# Designing a minibinder against a DUF2262 protein

The target is the DUF2262 domain-containing protein of Aeoliella straminimaris.

Target sequence: MCELNIAPMAGQPDEQLVEHARNFVGRLEEIDTASREAIAEELLETFNDVWREVGPPYTRERFVGKLQLTNLTWLYREDRPYAWYGTGKSDLFQGHEIEVHYNHDFSVYSVGLYG

Starting binder sequence: SSPQERAAASASALIDHIEEVASGLSRRPLIAAIRFIQGLIDMIMDRAGMDDESRQRIRDDYEATGDRLLEESQ

Predicted complex (target, then binder):
């Protein structure tokens, strides 16, 4: 289950919120695809070398296929937008979640593990 | 126009937008988008001080729309 959030500024006009929400929703698949690529670039090798306990190294495609976007939040103007990814039943990172921070144009700024 | 009329127009615009993009979303992102838009509509109605009867009509509309889109996504 993915949760989407937007945090409006005090006094923000409804028309601006509507415009931002439309842009946010309209770009969900793009943002998710780019995020999965960035997560694999940052974490696939580490997963295969450090976290994987059984079986052969994951291919990029298998690794990306385990990712589940669970939260995508736009914090308007003060902080970077961010997303959380999990790995579902596979639990690739032993209960840690993957956090992606974005630039305000939703290009990926950073990827890390949190837990 | 009144704050209530603007809020209703905003709600209608948001419902139209999710209908427009629904075919481009796979099921899981669609569920998330529907919930997000419905929550935003509630926030807009709260900010406008909309009366309970008007709120309920808009909620009935967006719930029916969400249900239909999810049914069609299967």
């Amino acid at each position: 289950m993915c949760e989407l959030n937007i945090a409006p500024m005090a006094g923000q006009p409804d028309e601006q919120l509507v415009e931002h929400a439309r842009n946010f929703v309209g770009r969900l698949e793009e943002i998710d695809t780019a995020s999965r690529e960035a997560i694999a670039e940052e974490l696939l090798e580490t997963f295969n070398d450090v976290w994987r306990e059984v079986g052969p190294p994951y291919t990029r495609e298998r690794f990306v296929g385990k990712l589940q976007l669970t939260n995508l939040t736009w914090l308007y103007r003060e902080d970077r937008p961010y997303a959380w990814y999990g790995t579902g039943k596979s639990d690739l990172f032993q209960g840690h979640e993957i956090e992606v921070h974005y630039n305000h144009d939703f290009s990926v700024y950073s990827v890390g593990l949190y837990g | 126009s009144s704050p209530q009329e603007r809020a209703a127009a905003s709600a209608s615009a948001l419902i139209d937008h999710i209908e427009e993009v629904a075919s481009g979303l796979s099921r899981r992102p669609l569920i998330a988008a529907i919930r997000f838009i419905q929550g935003l509509i509630d926030m807009i109605m709260d900010r406008a001080g909309m009366d309970d009867e008007s709120r309920q009509r808009i909620r009935d509309d967006y719930e029916a729309t969400g249900d239909r889109l999810l049914e069609e996504s299967q």

All structures and binding outcomes described here are computed predictions, not measurements.

1. The candidate carrying R28K and A33K is predicted to engage the target less strongly than the starting design does. Binder R28 originally rests against target Q68, while A33 grazes the target's L4, V25 and L28. A long, charged lysine may fit poorly among those nonpolar side chains, but the candidate has no reliable placement, and either change could be responsible.

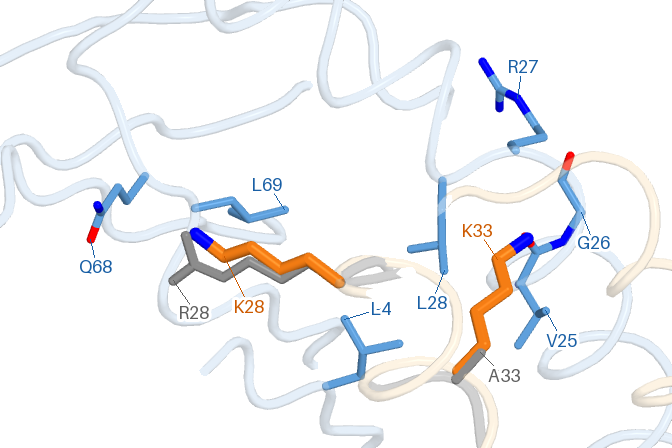
R28K and A33K overlaid on the earlier pose near target L4, V25, L28 and Q68, with old side chains gray, new ones orange and target residues blue. Throughout, dashed lines are the polar contacts of just the one model drawn; a bond that most other predictions lack is treated as absent in the text.

2. With G24Y and I44R, the modelled binding is much worse. Binder G24 only brushes target E29, and I44 lies against target D14. An arginine might be expected to pair with that aspartate, yet no dependable complex emerges to show such a pairing or to separate its effect from the tyrosine's.

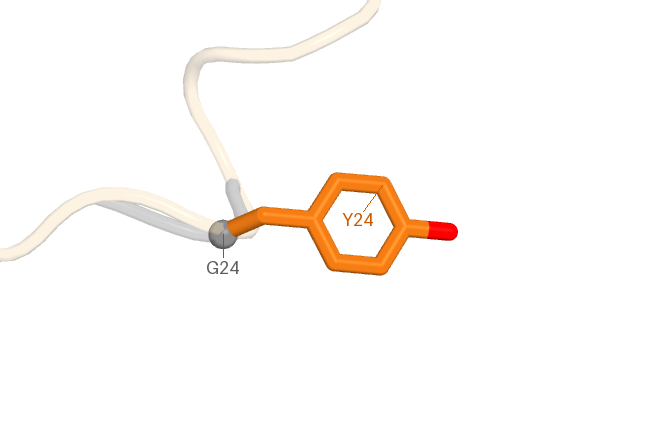
G24Y overlaid on the earlier pose, with no target residue near enough to be drawn.

3. Once A32Y and R47L are in place, the binder is expected to hold the target more loosely. Binder A32 sits against target C2 and L4, while R47 forms a salt bridge with target D14 and a hydrogen bond to the Q12 backbone. Leucine can make neither bond, and tyrosine needs far more room than alanine. Both are plausible costs, though the new arrangement is uncertain.

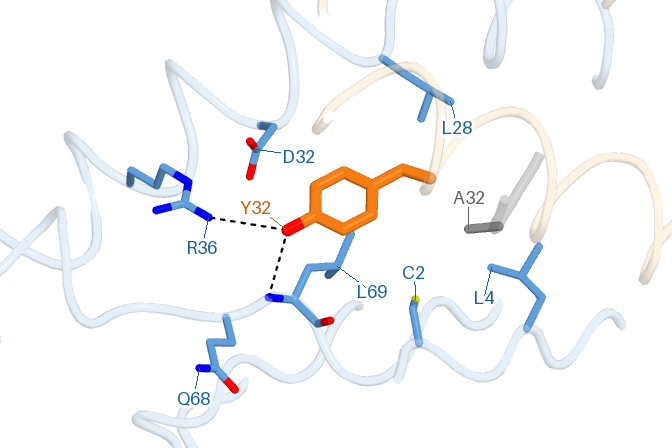
A32Y among target C2, L4, L28, D32, Q68 and L69.

4. Following I37Y, the complex shows greatly improved predicted binding. The isoleucine, in the binder's second helix, meets only target V25, whereas the tyrosine also reaches A21, one helical turn away. Its broad ring probably covers this nonpolar patch more fully. Elsewhere, binder L25 gains contact with target L28, binder A32 meets target L69, and binder R28 forms a hydrogen bond to target Q68. Binder H17 loses its bond to the target's R22 backbone, and binder F36 leaves target L4 and F24. This candidate becomes the running best.

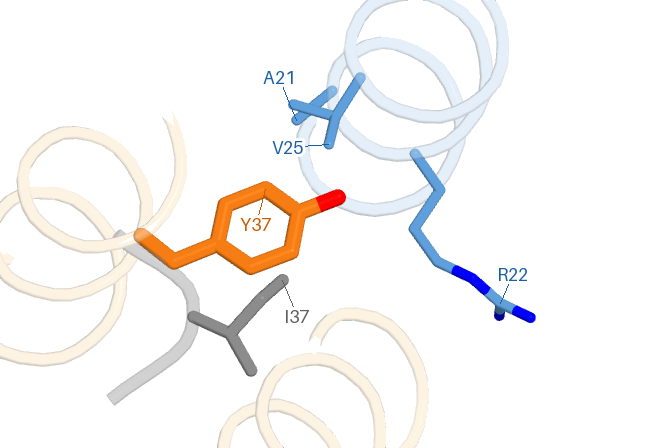
I37Y beside target A21, R22 and V25.

5. For S10E with L14V, binding is expected to fall sharply. In the binder's first helix, S10 lightly touches target E15 and V18, and L14 leans on V18. Glutamate would bring negative charge toward an acidic stretch, while valine is shorter than leucine and less favorable in a helix. These remain inferences, since the candidate cannot be positioned with confidence.

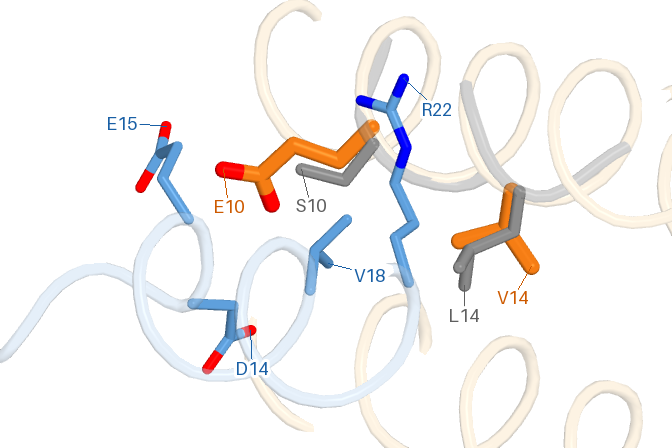
S10E and L14V overlaid on the earlier pose near target D14, E15, V18 and R22.

6. According to the prediction, V21I, A33L and R47H together greatly decrease binding. Binder V21 skims target V25 and G26, and A33 skims V25, L28 and L72, so larger side chains could fill space or crowd it. Binder R47 contacts target P8 and pairs with D14, a salt bridge that the shorter, mostly neutral histidine is unlikely to keep. No trustworthy pose distinguishes these possibilities.

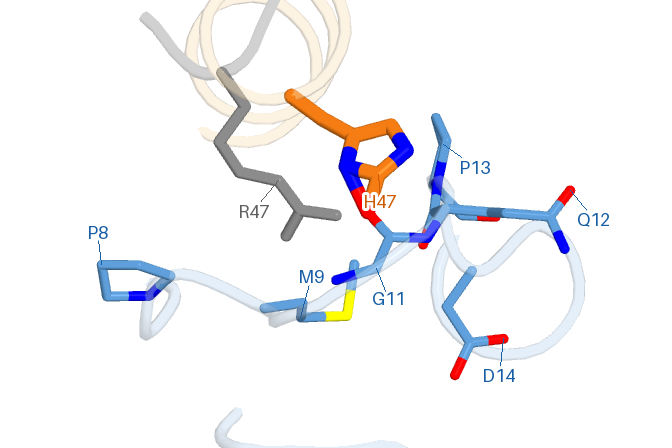
R47H near target P8, Q12 and D14.

7. The Y37K candidate is predicted to engage the target far less strongly than the running best does. The binder takes up a different pose, and in place of the tyrosine's contacts with target A21 and V25, the lysine makes a salt bridge with target E42 and a hydrogen bond to the V111 backbone. The original patch apparently suits a ring much better than a charged chain, and the new polar bonds do not compensate.

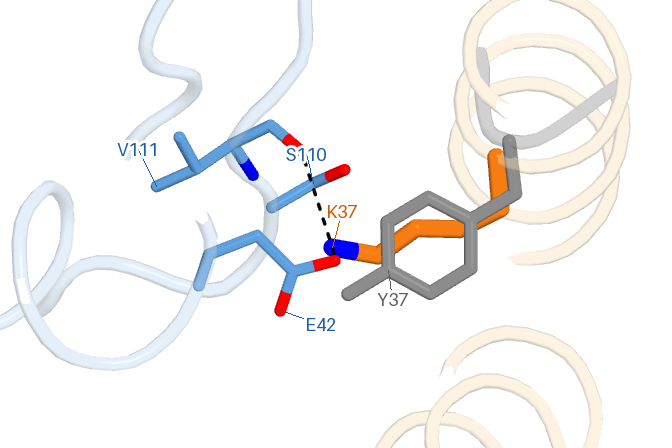
Y37K near target E42, S110 and V111, with the old binder overlaid on the new pose.

8. With S10L, F36L and E53A, the modelled binding is better. Where binder S10 hardly reaches the target, leucine settles against its D14, E15 and V18, plausibly burying V18 and the carbon portions of the acidic side chains. Binder F36 contacts target A21, V25, L72, T73 and W74, but its leucine replacement only grazes V25 and W74, while binder A33 closes on V25. Position 53, in the binder's third helix, has no consistent target contact in either form. The gain cannot be assigned to one change, and all three enter the running best.

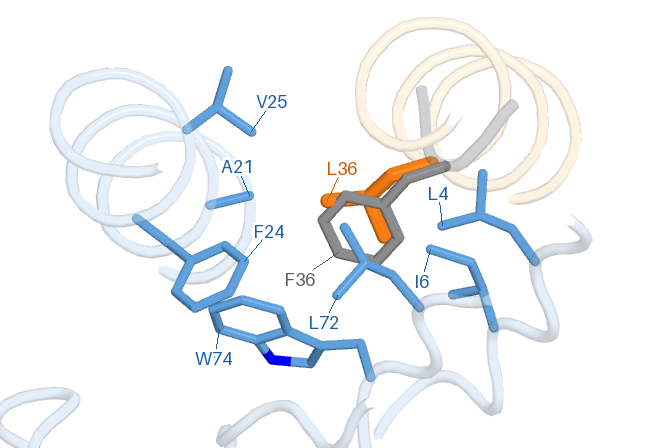
F36L among target A21, F24, V25, L72 and W74.

9. Once L10F and M43Y are in place, the binder is expected to hold the target more tightly. Binder F10 keeps the leucine's partners, target D14, E15 and V18, and offers them a broader face. Binder Y43 retains the methionine's contact with target L17 and adds Y76, and binder L36 now meets target F24. Greater coverage by the rings is a reasonable explanation, although their shares are unknown. Both changes join the running best.

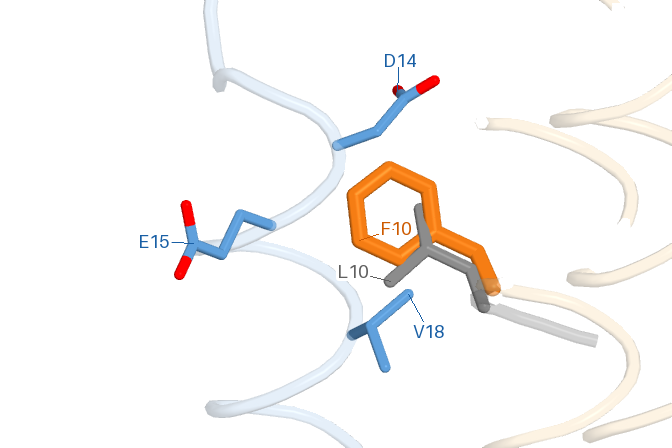
L10F beside target D14, E15 and V18.

10. Following Y37T, the complex shows severely impaired predicted binding. Binder Y37 by now spans target A21, R22 and V25, whereas threonine scarcely reaches V25. The pose shifts, and in the binder's first helix F10 loses target D14, L14 loses V18 and H17 loses V25. New hydrogen bonds from binder H17 to target R22 do not offset the loss, which suggests that the tyrosine helps seat the neighboring helix too.

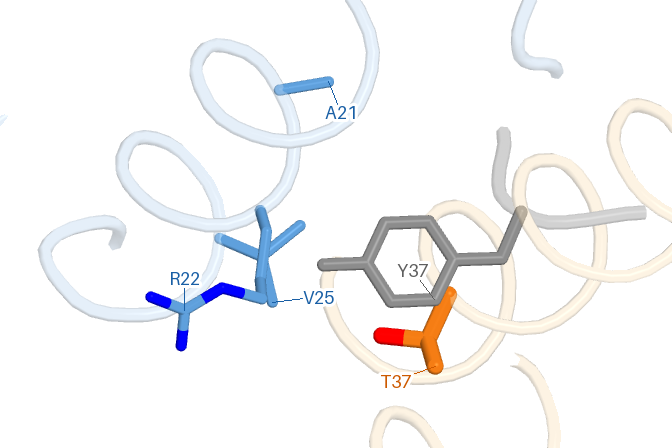
Y37T beside target A21, R22 and V25.

11. For H17W with I44R, binding is expected to drop steeply. Binder H17 lies against target R22 and V25, where tryptophan may be too bulky, and I44 contacts target D14. The resulting placement is unreliable. Arginine at binder position 44 again accompanies a large loss, but again it does not come alone.

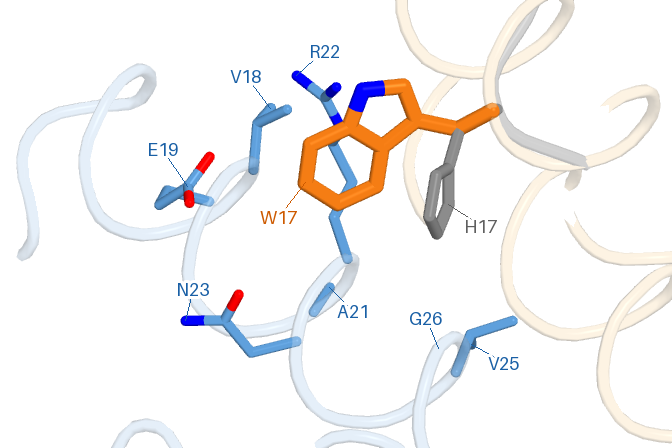
H17W overlaid on the earlier pose near target V18, A21, R22, V25 and G26.

12. According to the prediction, L14F, P29T and I44E together greatly decrease binding. Binder F14 keeps target R22 but gives up V18. Binder T29 retains target L28 and hydrogen-bonds to E29, but loses the proline's contacts with target D32 and L69. Binder E44 leaves target D14, perhaps through repulsion, and only brushes V18. In the shifted pose, binder R28 gains a salt bridge with target D32 but approaches the like-charged R36, while binder F10 loses target D14 and V18. No single cause stands out.

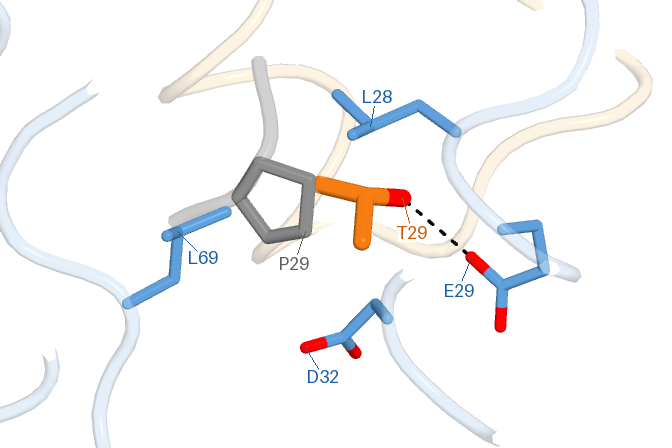
P29T near target L28, E29, D32 and L69.

13. The candidate carrying P29N, G39A and R47H is predicted to engage the target less strongly than the running best does. Binder N29 hydrogen-bonds to target E29 and D32 but loses L69. Binder A39 meets target I6, where glycine only skimmed Y76, and binder H47 replaces the salt bridge to target D14 with a hydrogen bond. Binder L25 also loses target L28, and binder R28 loses Q68. The added polar bonds seem not to repay the lost packing and charge pairing.

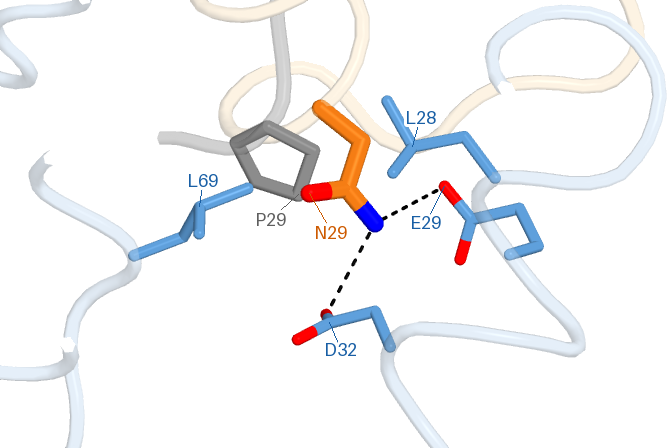
P29N near target L28, E29, D32 and L69.

14. With L25Y and L36Q, the modelled binding is much worse. Binder L25, in the loop between the first two helices, rests on target L28 and E29, and L36 now sits against target F24, L72, T73 and W74. Burying a polar glutamine on that largely hydrophobic surface is probably costly, but without a credible pose the tyrosine remains a suspect too.

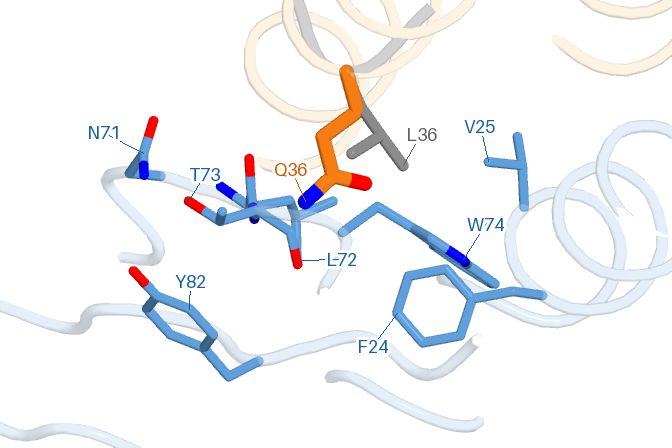
L36Q overlaid on the earlier pose near target F24, V25, L72, T73 and W74.

15. Once Y37L and L40V are in place, the binder is expected to hold the target far more loosely. Binder L37 keeps target A21 and V25 but not R22, and binder V40 meets target L17 instead of Y76. Other contacts rearrange, with binder P29 and A32 both leaving target L69. Although the valine may contribute, the result agrees with the earlier advantage of tyrosine over isoleucine: hydrophobicity alone appears insufficient at position 37.

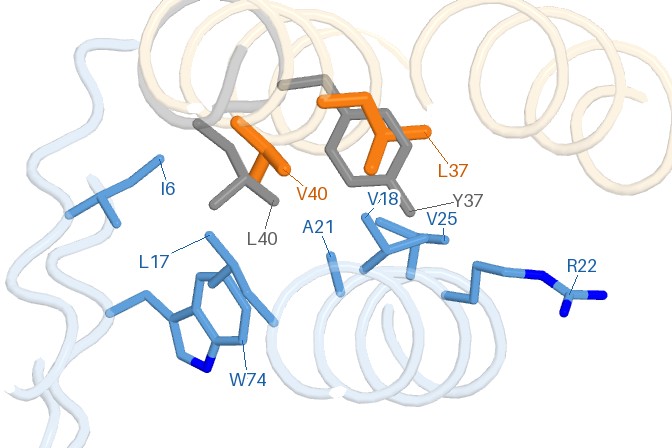
Y37L and L40V near target L17, A21, R22, V25 and W74.

16. Following L25A, the complex shows severely impaired predicted binding. The binder's leucine lies against target L28 and E29, while alanine only just reaches E29. Since this change comes alone, the loop's side-chain packing appears to matter greatly, and the leucine is kept.

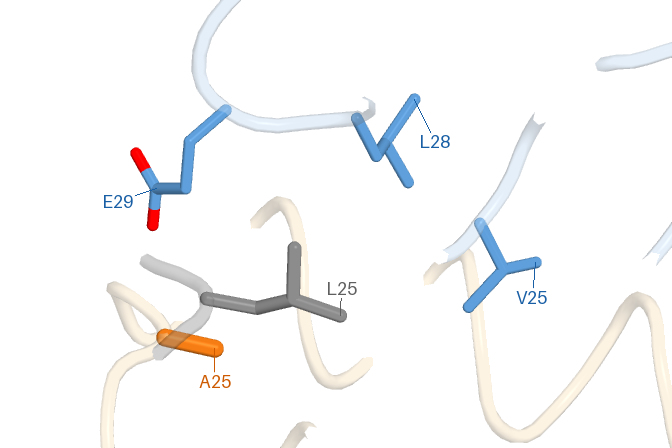
L25A beside target V25, L28 and E29.

The best design overall is candidate 9, which differs from the start by S10F, F36L, I37Y, M43Y and E53A. It has a confidently modelled interface and far better predicted binding than the starting design.

Final binder sequence: SSPQERAAAFASALIDHIEEVASGLSRRPLIAAIRLYQGLIDYIMDRAGMDDASRQRIRDDYEATGDRLLEESQ

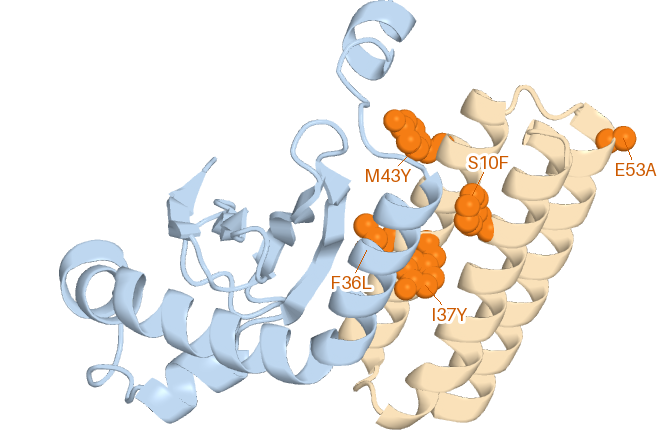
The final complex, with the target pale blue, the binder pale orange and the side chains that differ from the start as orange spheres.

Against this target, the predictions favor broad coverage of the helical face from V18 to L28. The clearest preferences, each tested alone, are binder Y37 over target A21, R22 and V25, and binder L25 against target L28 and E29. Favored as parts of combined changes are binder F10 over target D14, E15 and V18, binder Y43 against target L17 and Y76, and binder L36 against target F24, L72 and W74.

Around these, the best design keeps binder L14 and H17 along the target helix, P29 and a small A32 at target L69, a small A33 at target V25, L40 at target Y76, and I44 at target D14. Its polar links run from binder S26 to target E29, from R28 to Q68, and from R47 to D14 as a salt bridge.

The predictions argue most firmly against giving up the ring at binder position 37 or shortening L25 to alanine. More tentatively, because the changes come in groups, they disfavor charge at binder positions 10, 33 and 44, a polar side chain at 36, replacing R47, and trading the packing of P29 for hydrogen bonds.